Mutating a minibinder against a barstar family protein

The target is a barstar family protein from an unclassified Sphingobacterium.

Target sequence: MKKEIIIDGFAIHNKKSLFEEINRAFMSEEDWEIGESLDAINDILYGGVGTIKGNEPIRLVWKNFEANSELFGLEFTANYYKEKLMHPEVFDTENIQTLLDQLANGKGQTYMDIISEIIAEHPNIELVKA

Starting binder sequence: MLEEDDKLIFKLIAKNKDVYREFFLIETEDGKLKLKGYIYRKGKKSPQIGRYEFSKNIEIELLKEVIKEYLKKSYPIEFE

Structure prediction before any mutation:
């Protein structure tokens, strides 16, 4: 029997509520939460933290996926990179500018494309776009 | 994962409850600074690979502190 995890995309309206829903869906049995980080999403999908214990088969149902993909689409992703460009003391801004340029030329990934790719890197997880 | 060609710049060790983390700032063959590492809990070891490249424009000791603060935004951790 395949474990089912539900992301309620109807509750997601911005980056904050996205990570609130991810924490609810994956981290509810923990007394701590992940922050708003793509790397932290990848960490919980490896298992051993939160509700995923290992490589067990998982059916991940993401409700309202298409609307969430529009929400975290081109404009959101461009602004996400622009904010990082304001911190050259932290990030290699040449790399970030390249990502922003690729996005503007239709060759880049949106924030939701990146999340989808992260999920796809875990073959035990079946993403169901509802 | 750490590659044979990766040049180790520094290692950070952090803990939160029963979760233990190793972070390695490495310089790749093409000169990029990336974080890689491992997360350990209850006998399971999982890789961590940061998605972003870090600045080479500040001193290493300052960059270490900047990276610690960046990581605290993702995880409720204490560094050793």
């Amino acid at each position: 029997m395949k474990k089912e995890i539900i992301i309620d995309g109807f509750a997601i309206h911005n980056k904050k509520s996205l990570f609130e829903e991810i924490n609810r869906a994956f981290m509810s049995e923990e007394d701590w939460e992940i922050g708003e980080s793509l790397d932290a999403i990848n960490d919980i999908l490896y298992g051993g933290v939160g509700t995923i214990k290992g490589n067990e088969p998982i059916r991940l149902v993401w409700k309202n996926f298409e609307a969430n993909s529009e929400l975290f689409g081109l404009e959101f992703t461009a602004n996400y990179y622009k904010e990082k460009l304001m911190h050259p003391e932290v990030f290699d801004t040449e790399n970030i500018q390249t990502l922003l340029d690729q996005l503007a030329n239709g060759k880049g990934q949106t924030y939701m494309d990146i999340i989808s790719e992260i999920i796809a890197e875990h073959p035990n997880i079946e993403l169901v776009k509802a | 994962m750490l590659e044979e060609d990766d040049k180790l710049i520094f290692k950070l060790i952090a803990k939160n409850k029963d979760v233990y983390r190793e972070f390695f700032l490495i310089e790749t063959e093409d000169g990029k600074l990336k974080l890689k590492g491992y997360i350990y809990r209850k006998g399971k070891k999982s890789p961590q690979i940061g998605r972003y490249e870090f600045s080479k424009n500040i001193e290493i000791e300052l960059l270490k502190e900047v990276i610690k603060e960046y990581l605290k935004k993702s995880y409720p951790i204490e560094f050793e």

All structures and outcomes described here are computational predictions, not measurements.

The predicted grip of the P47D variant on the target loosens relative to the starting design. Binder Pro47, in strand 4, rests against target Tyr46, whereas the aspartate variant cannot be placed reliably. A charged side chain is probably a poorer partner for that aromatic ring. The starting design remains the running best.

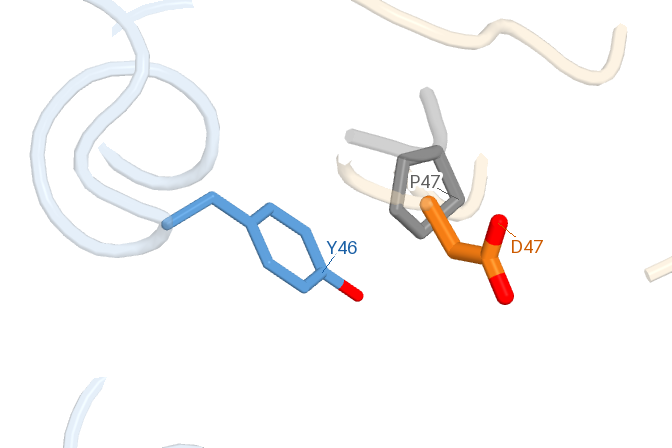
P47D beside target Tyr46, with the old side chain gray, the new one orange and the target blue. Here and below, any dashes link polar atoms that lie close in one sampled model; the text goes by what most predictions agree on, which may be fewer bonds.

For the variant combining R41F and P47A, predicted affinity declines sharply, and no dependable complex emerges. Phenylalanine cannot reproduce the salt bridge from binder Arg41, in strand 3, to target Glu30, or its hydrogen bond to the target Gly48 backbone. Alanine also offers target Tyr46 less surface, so either mutation could be responsible.

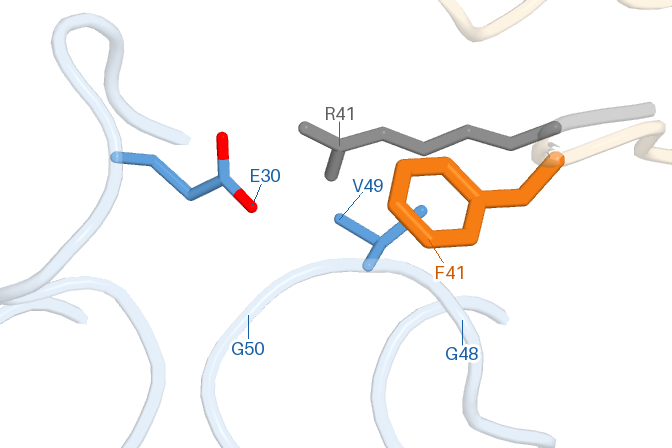
R41F with target Glu30, Gly48, Val49 and Gly50.

I49N, in strand 4, is predicted to make the design bind better. Both side chains only graze target Asp39, so local contacts do not explain the gain. Elsewhere, binder Arg41 trades its salt bridge for a hydrogen bond to the target Gly47 backbone and packing against target Gly48 and Val49. This variant becomes the running best.

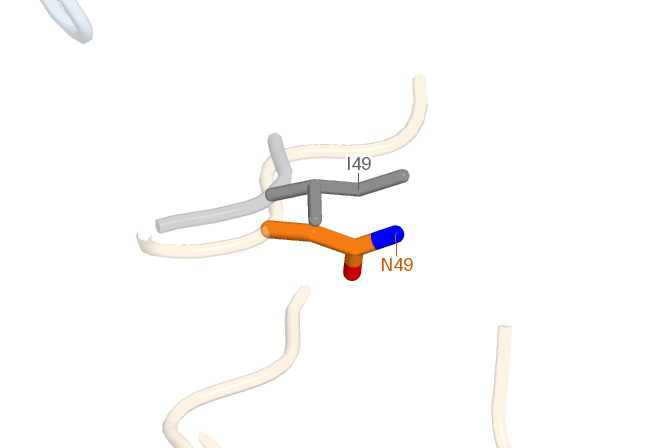
I49N, with no target residue near enough to be drawn.

With G50F and S55N, both in a binder loop, the modelled grip loosens greatly and the binding position becomes uncertain. Binder Gly50 lies at the edge of target Asp39, while binder Ser55 hydrogen bonds to the backbone of target Pro88 and Val90 and touches Glu89. Extra bulk at either site might displace the loop.

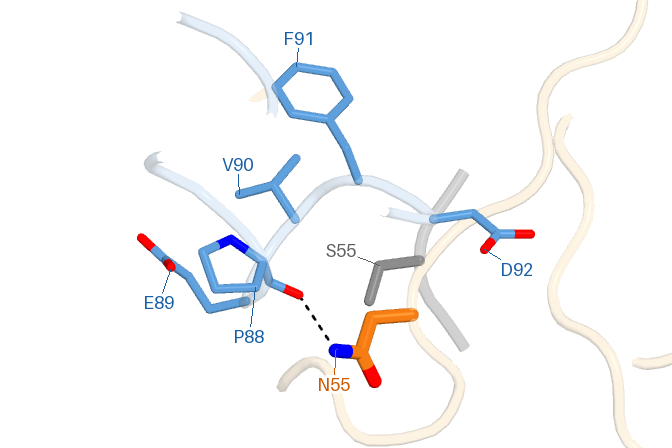
S55N with target Pro88 through Asp92.

For G50F alone, predicted affinity also declines steeply, again without a reliable complex. This mutation is therefore damaging without S55N. Although binder Gly50 makes little contact, it may permit a close approach or a backbone shape that phenylalanine cannot.

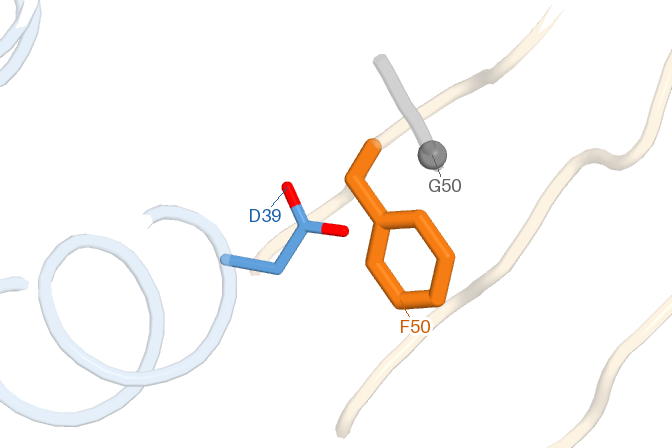
G50F laid onto the earlier design's pose, near target Asp39.

Pairing S46F with G50F is predicted to make binding much worse. Binder Ser46, in strand 4, lies against target Tyr46, where a ring might in principle stack. No convincing complex forms, however, and the presence of G50F obscures the effect of S46F itself.

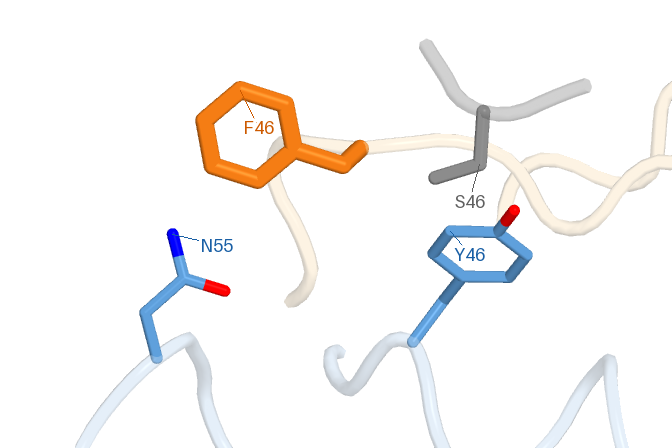
S46F laid onto the earlier design's pose, with target Tyr46 and Asn55.

The computed grip of the variant carrying I39E and F54W loosens markedly, and its placement is unresolved. Binder Ile39, in strand 3, touches target Asp43, which could repel a glutamate. Binder Phe54, in a loop, packs against target Val90, where tryptophan may be too large. The two effects cannot be separated.

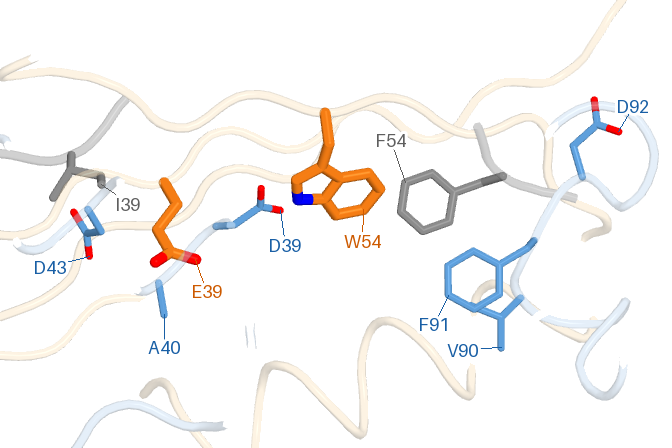
F54W and I39E laid onto the earlier design's pose, with target Asp39, Ala40, Asp43 and Val90 through Asp92.

For the S74M variant, predicted affinity declines sharply. Binder Ser74, in helix 1, hydrogen bonds to target Ser37 and pairs backbones with target Gly35. Methionine keeps the backbone bond but merely leans on Ser37, and some distant contacts shift. The site appears to prefer a small polar group to a long nonpolar one.

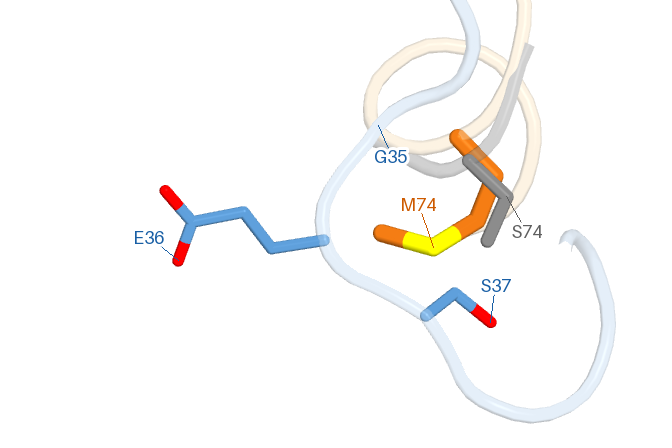
S74M with target Gly35, Glu36 and Ser37.

Together, K42T, F54Y and K73E are predicted to make the design bind far worse, with no trustworthy bound structure. Binder Lys42 only brushes target Gly48, as binder Lys73 does target Gly35 and Glu36. A new negative charge near Glu36, or a tyrosine hydroxyl near nonpolar target Val90, could contribute to the loss.

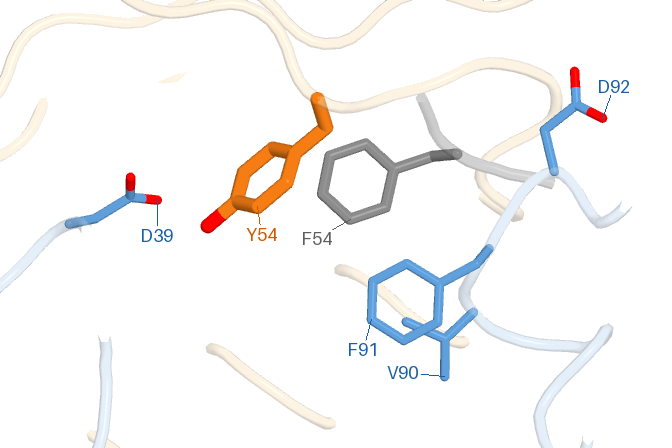
F54Y laid onto the earlier design's pose, with target Asp39 and Val90 through Asp92.

With N16H, S55D and K73M, the predicted grip loosens. Binder His16, in strand 1, gains packing against target Trp32, and binder Met73 stays peripheral. Binder Asp55 keeps the backbone bond to target Val90 but loses serine's contacts with target Pro88 and Glu89. Aspartate lacks a hydroxyl donor and may be repelled by Glu89, making it a plausible, though unisolated, cause.

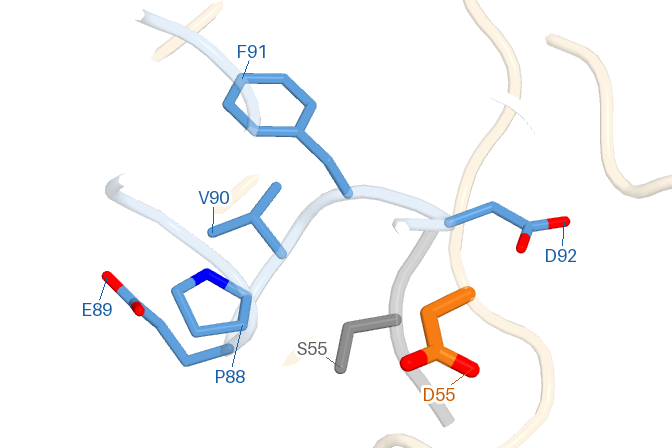
S55D with target Pro88 through Asp92.

For the F54R variant, computed affinity declines greatly. Binder Phe54 had covered target Val90, and the arginine variant finds no well-defined position. Taken with the tryptophan and tyrosine variants, this suggests a preference for a nonpolar side chain of phenylalanine's size. The running best still carries only I49N.

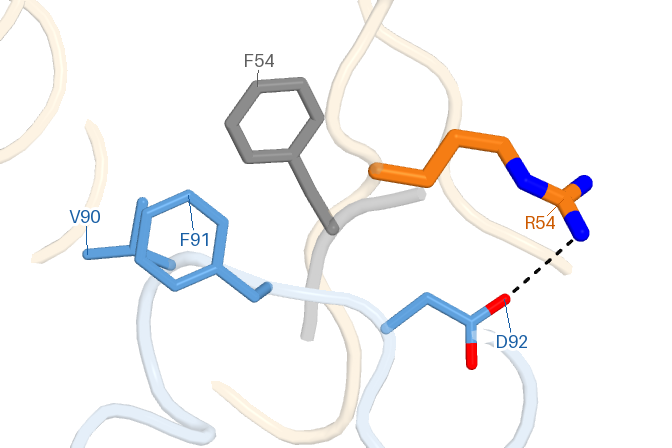
F54R with target Val90, Phe91 and Asp92.

N16H, I39L and E53V together are predicted to make the design bind better. Binder His16 again meets target Trp32, and the side chain at binder position 39 moves from target Asp43 to Gly48 and Val49. In the loop, binder Val53 keeps the backbone bond to target Asp92 and packs against Asp92 and Asn95, though a hydrogen bond to Asn95 is lost. Removing glutamate from beside Asp92 probably relieves repulsion, but no mutation can take sole credit. Binder Val19 also reaches target Val49, and binder Arg41 returns to target Glu30. All three mutations enter the running best.

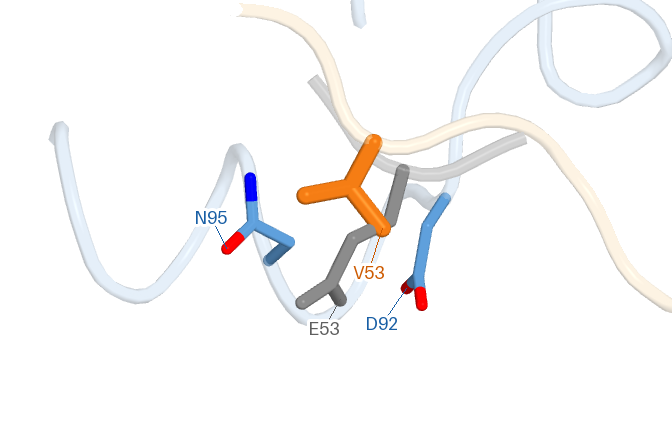
E53V with target Asp92 and Asn95.

The modelled grip of the variant with L39F and R51A loosens drastically. Binder Arg51, in the loop, forms salt bridges with target Glu117 and Glu121, lies against Ile114 and Ile118, and bonds through its backbone to target Asp39. Alanine retains only a glancing contact with Asp39. That loss is a likely cause, although binder Phe39 also exchanges target Val49 for Asp43.

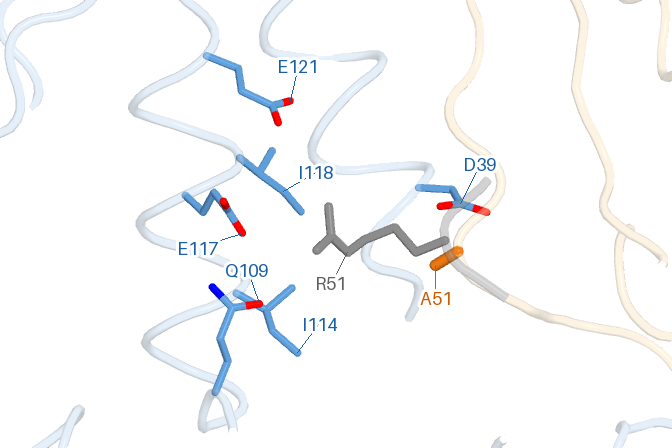
R51A with target Asp39, Gln109, Ile114, Glu117, Ile118 and Glu121.

For the Q48S variant, predicted affinity holds about steady. Binder Gln48, in strand 4, scarcely reaches target Asp43, while serine hydrogen bonds to it. Binder Arg51 meanwhile loses its salt bridge to target Glu121, perhaps offsetting the gain. The mutation is not kept.

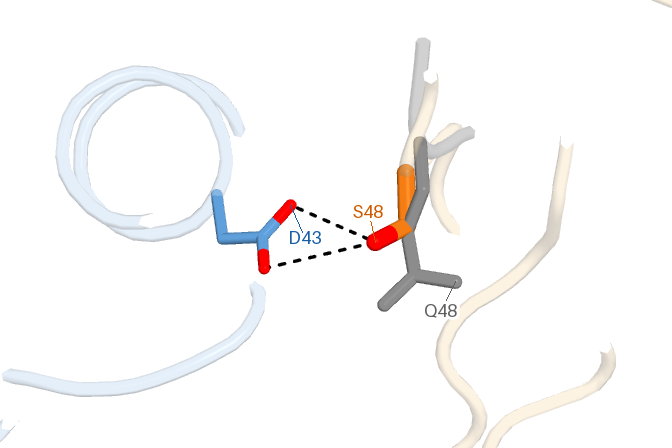
Q48S with target Asp43.

V19F, R51H and I58V together are expected to make the design bind worse. Binder Phe19, in strand 2, contacts target Trp32 in place of Val49, and binder Val58 preserves the contact with target Glu89. Binder His51 hydrogen bonds to target Asp39 and touches Asn42 and Ile118, but forms no salt bridges. As with alanine, the missing reach and charge may explain the decline.

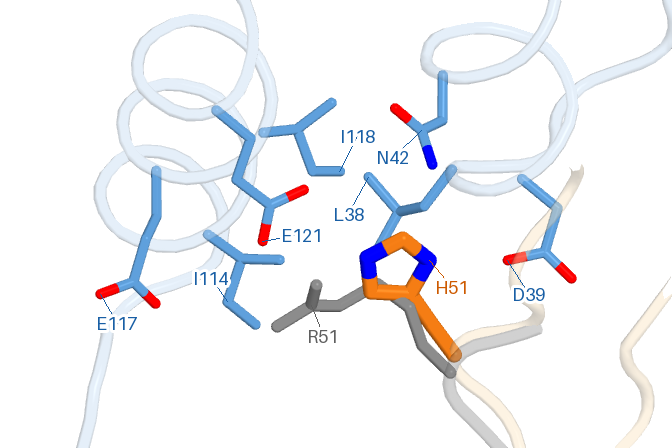
R51H with target Leu38, Asp39, Asn42, Ile114, Glu117, Ile118 and Glu121.

With Y52V and V66N, the predicted grip tightens. In the loop, binder Val52 stays against target Phe91 but gives up tyrosine's hydrogen bond to target Tyr80 and contact with Lys84. In helix 1, binder Asn66 replaces packing against target Val90 with contact to target Glu89 and a hydrogen bond to its backbone, while binder Tyr70 now covers Val90. These gains may outweigh the losses, though neither mutation is tested alone. Both join the running best.

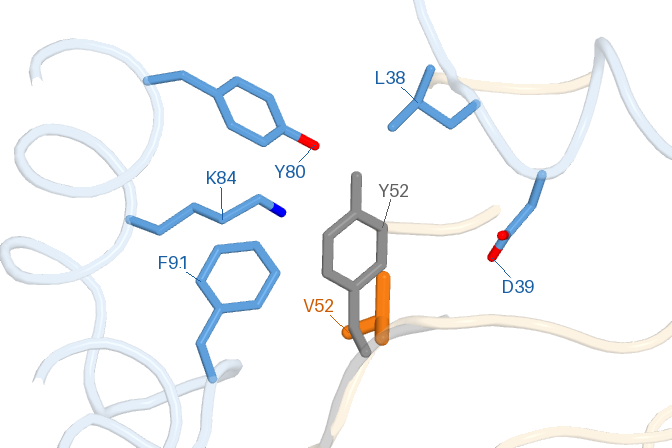
Y52V with target Leu38, Asp39, Tyr80, Lys84 and Phe91.

For the variant combining R41E, L63F and Y75F, predicted affinity declines sharply, and the complex cannot be modelled with confidence. Binder Glu41 would face a like charge at target Glu30. Binder Tyr75, in a loop, rests on target Ala40 and Asp43 and hydrogen bonds to Asp43 through a hydroxyl that phenylalanine lacks. Binder Leu63, in helix 1, only skims target Glu89 and Val90. Any of these mutations could contribute, and none is kept.

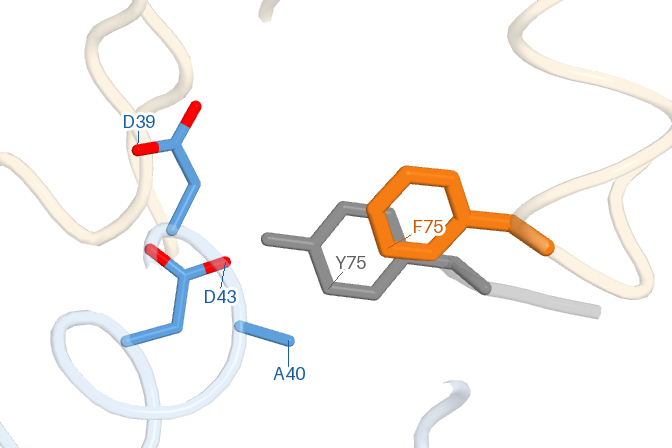
Y75F laid onto the earlier design's pose, with target Asp39, Ala40 and Asp43.

The best design overall carries N16H, I39L, I49N, Y52V, E53V and V66N. It has a confidently modelled interface and is predicted to bind far better than the starting design.

Final binder sequence: MLEEDDKLIFKLIAKHKDVYREFFLIETEDGKLKLKGYLYRKGKKSPQNGRVVFSKNIEIELLKENIKEYLKKSYPIEFE

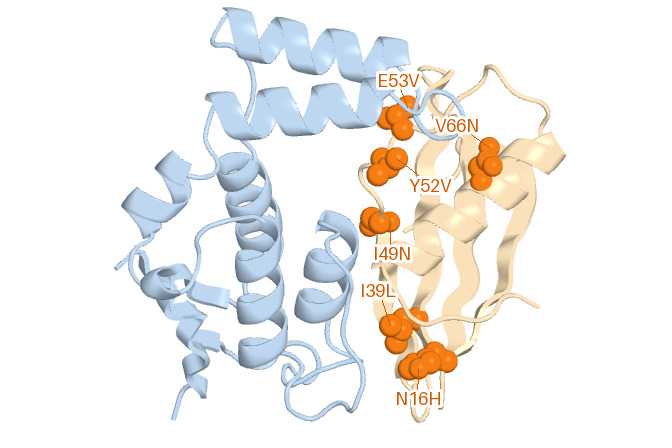
The final complex, with the target pale blue, the binder pale orange and the mutated side chains as orange spheres.

The predictions favor a binder that answers this target's acidic surface with positive charges and hydrogen bond donors. Binder Arg51 pairs with target Glu117 and Glu121, while binder Lys17, Arg21 and Arg41 pair with target Asp31, Asp43 and Glu30, respectively. Hydroxyl groups suit binder positions 55, 74 and 75, with the clearest evidence for Ser74.

Along target Pro88 to Asp92, the favored binder makes backbone hydrogen bonds from positions 53 and 55, supported by packing from Val52, Phe54 and Tyr70 and a hydrogen bond from Asn66. Binder His16 and Leu39 add packing elsewhere, and Asn49 helps for reasons that remain unclear. The predictions argue against a bulky residue at binder position 50, replacing Phe54, shortening Arg51, and placing acidic side chains beside the target's carboxylates or its Tyr46.